# Substitutions in an antibody Fv directed at a PhzF family protein

Target, a PhzF family phenazine biosynthesis protein from a Verrucomicrobiota bacterium: MGKRTYEFVQLDVFTRTPLTGNPLAVFTDARGLSDGEMQALAREMNLSETTFILPRERATEARAGKQVRIFTVAEELPFAGHPTLGTALYLYNLRSDRGLKTTDEIVLDLKAGRIPVRFAADSEKSGP

Starting Fv: VH: EVQLVESGGGLVQPGKSLKLSCEASGFTFSDYWMHWVRQAPGRGLESVAYILVDGKTTKYADAVKGRFTVSRDNAKNLLFLQMNILKSEDTAMYYCARAGLALDYWGQGTMVTVSS VL: DIQMTQSPSSLPASLGDRVTINCQASQDIGKELNWYQQKPGKAPKLLIYYASLLADGVPSRFSGSGSGRDSSFTISSLESEDIGSYYCQQNYLGSFTFGPGTKLEIK

Computed backbone of the complex, before any changes:
Amino acid sequence: MGKRTYEFVQLDVFTRTPLTGNPLAVFTDARGLSDGEMQALAREMNLSETTFILPRERATEARAGKQVRIFTVAEELPFAGHPTLGTALYLYNLRSDRGLKTTDEIVLDLKAGRIPVRFAADSEKSGP
Amino acid sequence: EVQLVESGGGLVQPGKSLKLSCEASGFTFSDYWMHWVRQAPGRGLESVAYILVDGKTTKYADAVKGRFTVSRDNAKNLLFLQMNILKSEDTAMYYCARAGLALDYWGQGTMVTVSS
Amino acid sequence: DIQMTQSPSSLPASLGDRVTINCQASQDIGKELNWYQQKPGKAPKLLIYYASLLADGVPSRFSGSGSGRDSSFTISSLESEDIGSYYCQQNYLGSFTFGPGTKLEIK
Repeated sequence: MGKRTYEFVQLDVFTRTPLTGNPLAVFTDARGLSDGEMQALAREMNLSETTFILPRERATEARAGKQVRIFTVAEELPFAGHPTLGTALYLYNLRSDRGLKTTDEIVLDLKAGRIPVRFAADSEKSGP
Repeated sequence: EVQLVESGGGLVQPGKSLKLSCEASGFTFSDYWMHWVRQAPGRGLESVAYILVDGKTTKYADAVKGRFTVSRDNAKNLLFLQMNILKSEDTAMYYCARAGLALDYWGQGTMVTVSS
Repeated sequence: DIQMTQSPSSLPASLGDRVTINCQASQDIGKELNWYQQKPGKAPKLLIYYASLLADGVPSRFSGSGSGRDSSFTISSLESEDIGSYYCQQNYLGSFTFGPGTKLEIK
């Protein structure tokens, strides 16, 4: 049985003071994880929430947005504001780093439904 | 333009039933989860129920569990609230609202009065 | 469940005043708190989400702040169109509860 590896980033969302934020773990490509495995990883991370990005075909993502699942240590949530905004900010910054910024909107496709998140392009802007 | 139009309110006697509807337009209804929120005359806002896009995952306020049922018809862009065993304390304006990061669009409401 | 309180319950103020409304949760909700305005005879309108982010089209005189159990909402300079009731609402971990509201009146 081969070892599977899944990458994640940890974000300290919406804080200016280190160690006082509400950190979020974002698994950046969670394809192949079962529901039980996602729950177990969220438990291992032991943060308020952990999100899992599930990449899909480009056409599907253009229509419906990025598929994201949200877990606490105990259960899956269909929606939660902090992990939604944090994951959208990660994706927004990733697009900016790649020079692909054509809109100021990231759309997440959550179990609850579609959540559009808008960002200001100006350096004076606050977060999402 | 996003529009939400509630209907089906009226005067009913205690113990009777009423079904509210909310017709959505100006957005892809099947992509958004939906809420019912009520407001008794002269009182504050109270969350009643919500339903996710799957049409199956629901949540209810304790005061209405077992009596109210939220449902949706994604093909017809309709949200429903079936209200059974109505009580005088259910008298309120009933709003439907679209969910996002918060409740970002609201209908104008439909009034339900439960009185003998 | 998470219980929400607001203070004051009624707030008379003069045009141009700085107005602050407070909201408290029965437990830590982080920044998962929204503010709504309800003008007399109208449906509620979202003003602030995630404690401090302005909804689209909302004037910059409105602001919010706070985290944990305590949050506040501020109108920097009261205008006549700001008459109405203001509600905080938590949406922490799939729970939704409104505060009891604050009625803002011009004296």

The site comprised a target loop (Pro78 to Ala80), the following helix (Gly81 to Leu85), Ala112 and the adjoining strand (Gly113 to Val117), and loop residues Phe14 and Pro128. The heavy chain (HC) mainly covered the first loop and the strand, while the light chain (LC) met the helix, Phe14 and Pro128.

Residues without an HC or LC label belong to the target, and numbering is sequential along each chain. All structures and changes in binding came from computation, not experiment. Each mutant was compared with the working design, the best one up to that point.

## 1. HC p.Gly100Asn

HC Gly100, in CDR-H3, grazed Phe79 and Ile115. Asparagine was predicted to destabilize the complex and was not kept. It added only a faint contact with Pro116, so its amide may have been shielded from water without a compensating hydrogen bond.

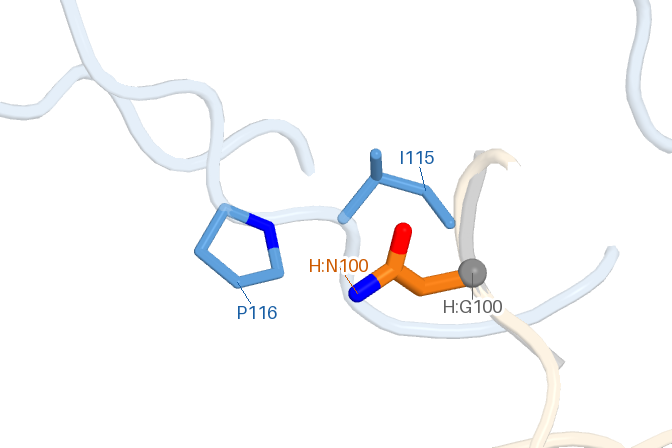
HC p.Gly100Asn beside target Ile115 and Pro116, with the old residue gray, the new one orange and the target blue. Only one of the repeated predictions is pictured each time, with dashes for its possible hydrogen bonds; the text goes by what most predictions agree on, which may be fewer bonds.

## 2. HC p.Ala102Gly

HC Ala102, also in CDR-H3, had no persistent target contact. Removing its methyl group was predicted to stabilize the complex, and this mutant became the working design. Glycine made no lasting contact either, but HC Trp33 gained Ile115 while HC Leu101 lost Thr84. The benefit may have come indirectly, from a freer loop backbone.

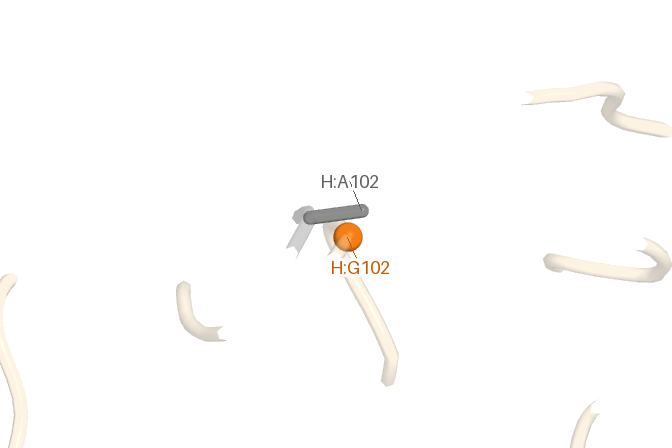
HC p.Ala102Gly, with no target residue near enough to draw.

## 3. HC p.Tyr32Asp

HC Tyr32, in CDR-H1, lightly contacted Arg114 and Pro116. The substitution was predicted to destabilize the complex and was discarded. Aspartate only brushed Arg114, forming no salt bridge, and HC Trp33 lost Ile115. A short, charged side chain probably replaced the ring's bulk poorly.

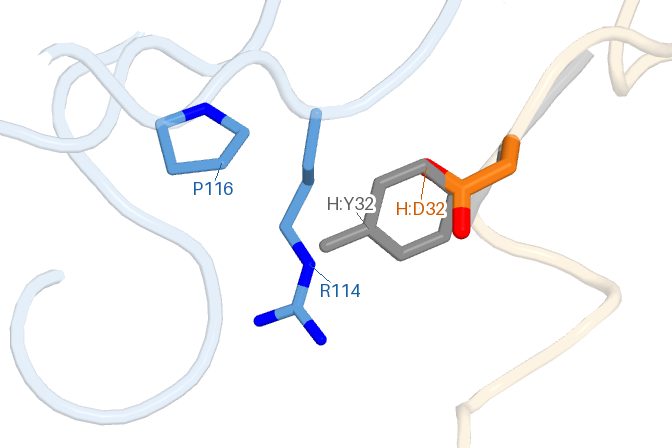
HC p.Tyr32Asp with target Arg114 and Pro116.

## 4. LC p.Asp56Gly/p.Tyr92His/p.Leu93Val/p.Ser95Thr

LC Asp56, in CDR-L2, formed a salt bridge with Arg118. In CDR-L3, LC Leu93 rested against Leu77, whereas LC Tyr92 and LC Ser95 had no regular target partner.

Together the substitutions were predicted to stabilize the complex, and all were carried forward. None of the new residues held a target contact, and HC Trp33 lost Ile115. The contacts therefore did not explain the gain, nor could this mutant assign it to one substitution.

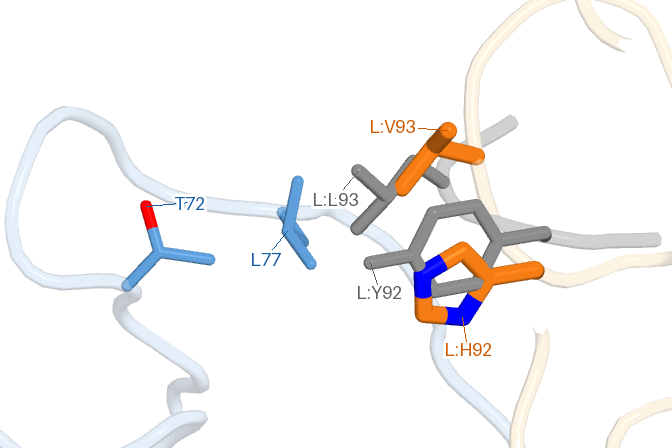
LC p.Tyr92His/p.Leu93Val with target Thr72 and Leu77.

## 5. LC p.Asn91Asp

LC Asn91, in CDR-L3, lay just within reach of Phe79. Aspartate was predicted to destabilize the complex, so asparagine stayed. The marginal contact persisted, and HC Trp33 regained Ile115. Because the two side chains are similar in shape, the likely cost was placing a negative charge near a nonpolar ring.

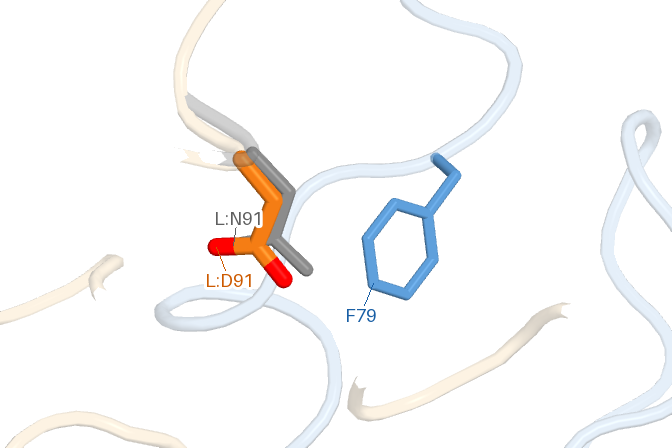
LC p.Asn91Asp beside target Phe79.

## 6. HC p.Tyr32Met/p.Leu101Ala and LC p.Tyr49Met/p.Tyr50Phe

HC Tyr32 skimmed Arg114 and Pro116, and HC Leu101 of CDR-H3 nestled against Phe79, Leu85 and Ile115. Framework residue LC Tyr49 had no consistent contact. LC Tyr50, in CDR-L2, lay against Phe14, Gly81, His82 and Leu85 and hydrogen-bonded to His82.

Predicted stability was essentially unchanged, and the working design was retained. HC Ala101 only grazed Phe79 and Ile115, while LC Phe50 contacted Gly81, Leu85 and Val117 without the hydrogen bond. LC Met49 remained unengaged. New packing of HC Met32 with Arg114, HC Trp33 with Ile115, LC Lys31 with Phe14 and LC Glu32 with His82 may have offset the losses.

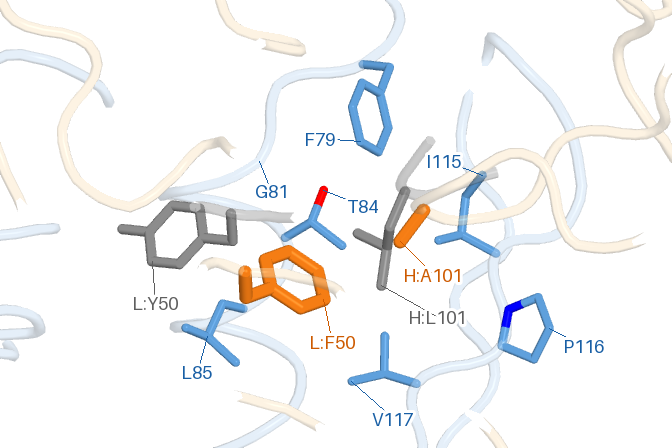
HC p.Leu101Ala and LC p.Tyr50Phe among target Phe79, Gly81, Leu85, Ile115 and Val117.

## 7. LC p.Leu53Phe

LC Leu53, in CDR-L2, sat against Pro128. Phenylalanine was predicted to leave the complex about as stable and was not adopted. Its ring reached Phe14, Leu85 and Ser126 as well as Pro128, which LC Tyr49 now also met. Why the wider packing brought no benefit was unclear.

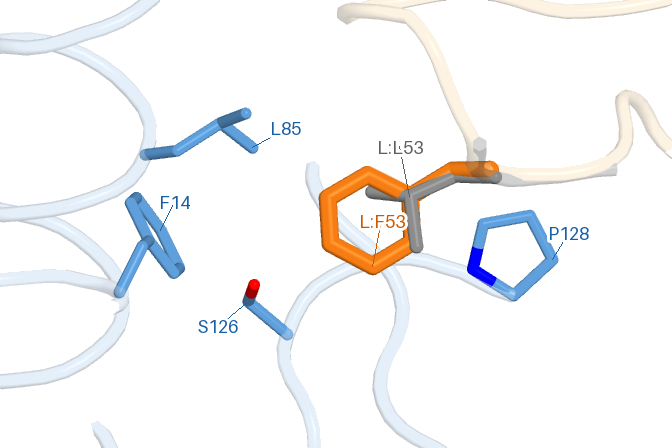
LC p.Leu53Phe with target Phe14, Leu85, Ser126 and Pro128.

## 8. HC p.Tyr32Leu/p.Leu52Val/p.Gly100Tyr/p.Leu101Val

HC Leu52, in CDR-H2, contacted Pro78 and Ala112, and HC Leu101 engaged Phe79, Leu85 and Ile115. Lighter contacts linked HC Tyr32 to Arg114 and Pro116, and HC Gly100 to Phe79 and Ile115.

The combination was predicted to destabilize the complex severely and was rejected. No reliable binding geometry emerged. Crowding by HC Tyr100 was plausible, but could not be separated from the other changes.

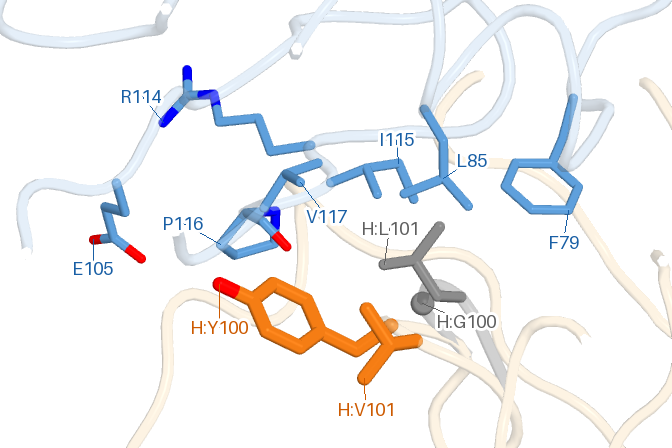
HC p.Gly100Tyr/p.Leu101Val, overlaid on the working design's pose, near target Phe79, Leu85, Arg114, Ile115 and Pro116.

## 9. HC p.Gly100Leu

HC Gly100, at the fringe of Phe79 and Ile115, was here replaced alone. Leucine was predicted to destabilize the complex greatly and was dropped. The Fv could not be placed with confidence, possibly because so long and bulky a side chain exceeded the space available.

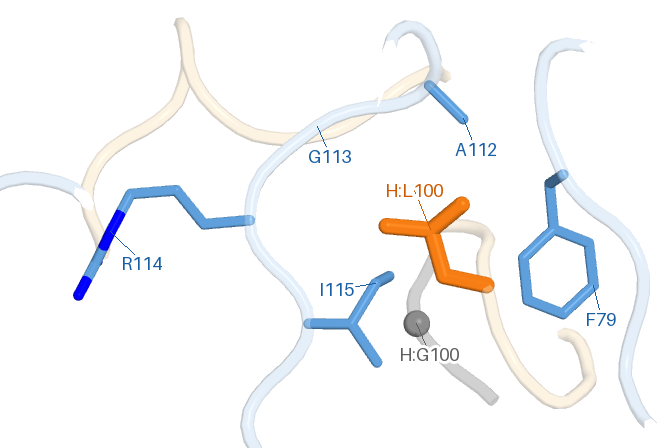
HC p.Gly100Leu with target Phe79 and Ala112 to Ile115.

## 10. LC p.Thr95Ser

LC Thr95, acquired in mutant 4, had no sustained target contact. Reverting it was predicted to destabilize the complex, so threonine remained. Serine was equally unengaged, although LC Lys31 gained a hydrogen bond to the Phe14 backbone. Threonine thus appeared to contribute indirectly, perhaps by shaping CDR-L3 through its branched side chain.

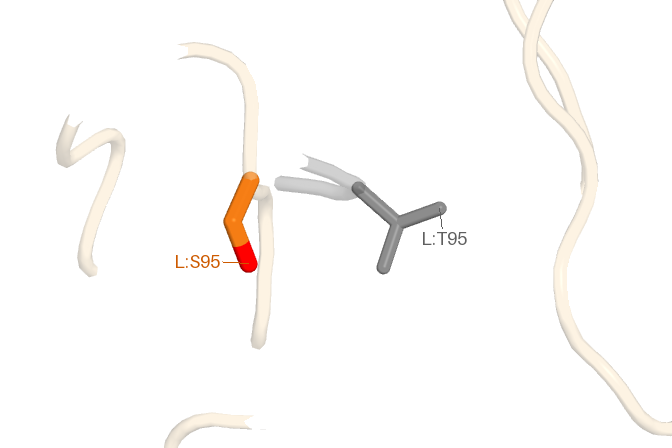
LC p.Thr95Ser, with no target residue in drawing range.

## 11. HC p.Asp31Asn/p.Leu52Trp/p.Val53Ser and LC p.Tyr50Phe

HC Asp31, in CDR-H1, held Arg114 through packing, a salt bridge and a hydrogen bond between backbones. HC Leu52 met Pro78 and Ala112, while HC Val53 lay against Ala112 and Gly113, its backbone hydrogen-bonded to that of Ala112. LC Tyr50 engaged Phe14 and the helix.

These substitutions were predicted to destabilize the complex sharply, and none was kept. The bound arrangement was too uncertain to assign contacts. Loss of the charge facing Arg114 and a reshaped CDR-H2 may both have contributed.

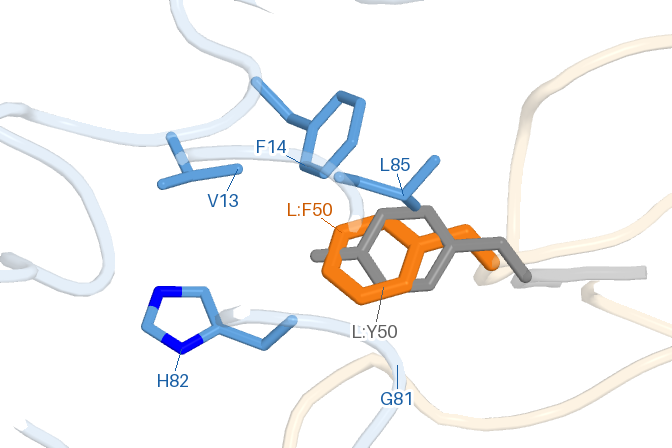
LC p.Tyr50Phe with target Val13, Phe14, Gly81, His82 and Leu85.

## 12. HC p.Leu52Val and LC p.Tyr50Arg/p.Leu53Arg/p.Phe96Asp

HC Leu52 touched Pro78 and Ala112, LC Tyr50 covered Phe14 and the helix, and LC Leu53 met Pro128. LC Phe96, in CDR-L3, brushed Phe79.

A large destabilization of the complex was predicted, leaving the working design in place. No dependable pose was obtained. The new charges probably suited this largely nonpolar surface poorly, although none was tested alone.

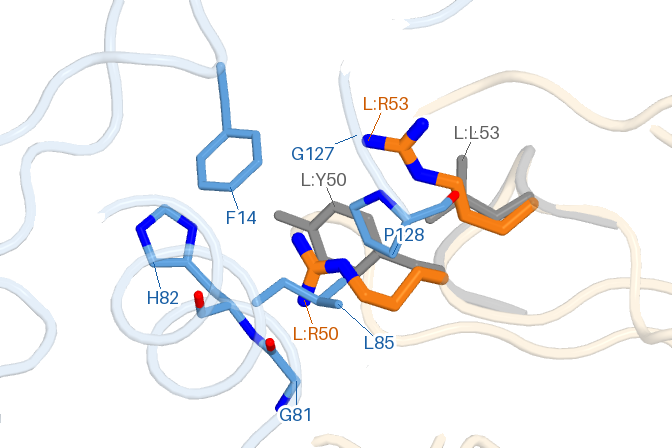
LC p.Tyr50Arg/p.Leu53Arg, overlaid on the working design's pose, near target Phe14, His82, Leu85 and Pro128.

## 13. HC p.Leu101Phe and LC p.Lys31Asn/p.Tyr50Phe/p.Asn91Arg

HC Leu101 occupied the patch formed by Phe79, Leu85 and Ile115, and LC Tyr50 spanned Phe14 and the helix. LC Lys31, in CDR-L1, grazed Phe14, as LC Asn91 did Phe79.

The set was predicted to destabilize the complex strongly and was discarded. Its contacts could not be reliably modelled. Larger side chains near Phe79, one of them charged, may have disrupted the fit.

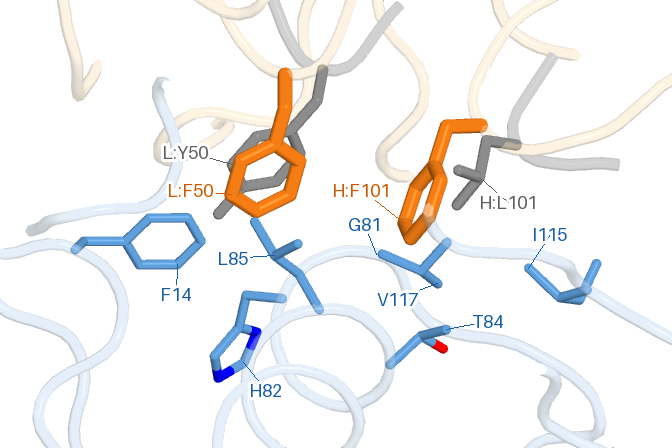
HC p.Leu101Phe and LC p.Tyr50Phe among target Phe14, His82, Thr84, Leu85 and Ile115.

## 14. HC p.Leu52Val

HC Leu52 bridged Pro78 and Ala112. Shortening it was predicted to have little effect on the complex, and leucine was retained. Valine kept Ala112 but lost Pro78, suggesting that the latter contact was dispensable and that this substitution alone did not account for mutants 8 and 12.

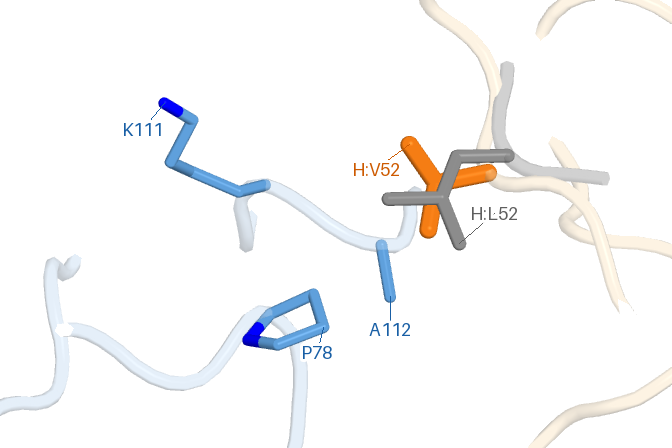
HC p.Leu52Val with target Pro78, Lys111 and Ala112.

## 15. HC p.Gly100Thr

HC Gly100 still made only glancing contact with Phe79 and Ile115. Threonine was predicted to stabilize the complex and entered the working design. It settled against Pro116, and HC Leu101 recovered Thr84. A compact side chain branching close to the backbone apparently fitted where the longer asparagine and leucine, and perhaps tyrosine, did not.

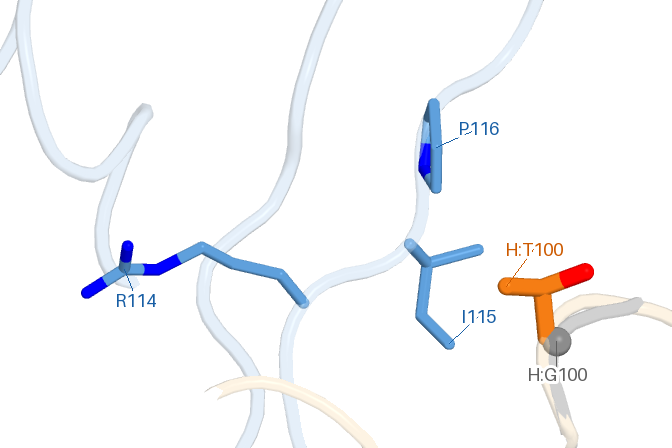
HC p.Gly100Thr with target Arg114, Ile115 and Pro116.

## The resulting design and the target's preferences

Mutant 15 was the best design overall: VH: EVQLVESGGGLVQPGKSLKLSCEASGFTFSDYWMHWVRQAPGRGLESVAYILVDGKTTKYADAVKGRFTVSRDNAKNLLFLQMNILKSEDTAMYYCARATLGLDYWGQGTMVTVSS VL: DIQMTQSPSSLPASLGDRVTINCQASQDIGKELNWYQQKPGKAPKLLIYYASLLAGGVPSRFSGSGSGRDSSFTISSLESEDIGSYYCQQNHVGTFTFGPGTKLEIK

It carried HC p.Gly100Thr/p.Ala102Gly and LC p.Asp56Gly/p.Tyr92His/p.Leu93Val/p.Ser95Thr. Its interface was modelled with confidence, and the complex was predicted to be far more stable than the starting one.

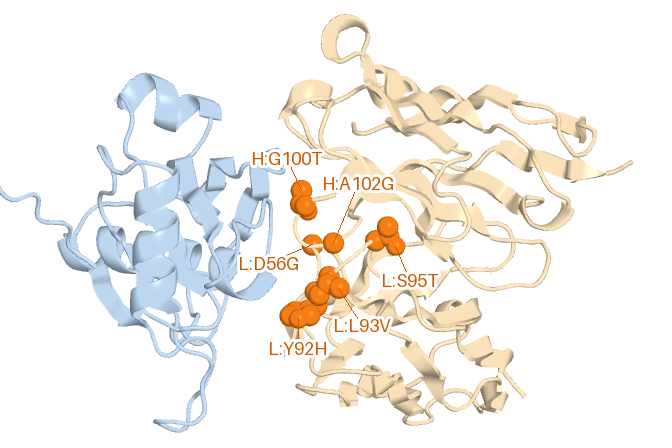
The whole final complex, with the target pale blue, the Fv pale orange and the substituted side chains as orange spheres.

The predictions favored a hydrophobic center, with HC Trp33 against Phe79 and Ala112, and HC Leu101 against Phe79, Thr84, Leu85 and Ile115. Along the strand, acidic HC Asp31 paired with Arg114, aliphatic HC Leu52 (or valine) and HC Val53 covered Ala112, and compact HC Thr100 met Pro116. At the helix, aromatic LC Tyr50 supplied packing and LC Glu32 hydrogen-bonded to the target backbone, while LC Lys31 and LC Leu53 held Phe14 and Pro128, respectively. Most of these roles were inferred from contacts, and HC Leu101 and the LC Tyr50 hydroxyl were replaceable in one combination. Outside direct contact, HC Gly102 and LC Thr95 were preferred.

The predictions disfavored asparagine or bulky residues at HC position 100 and aspartate at HC position 32 or LC position 91. They also disfavored combinations that put charges against the nonpolar surface or altered HC Asp31 together with CDR-H2. Added contacts alone did not reliably signal greater predicted stability.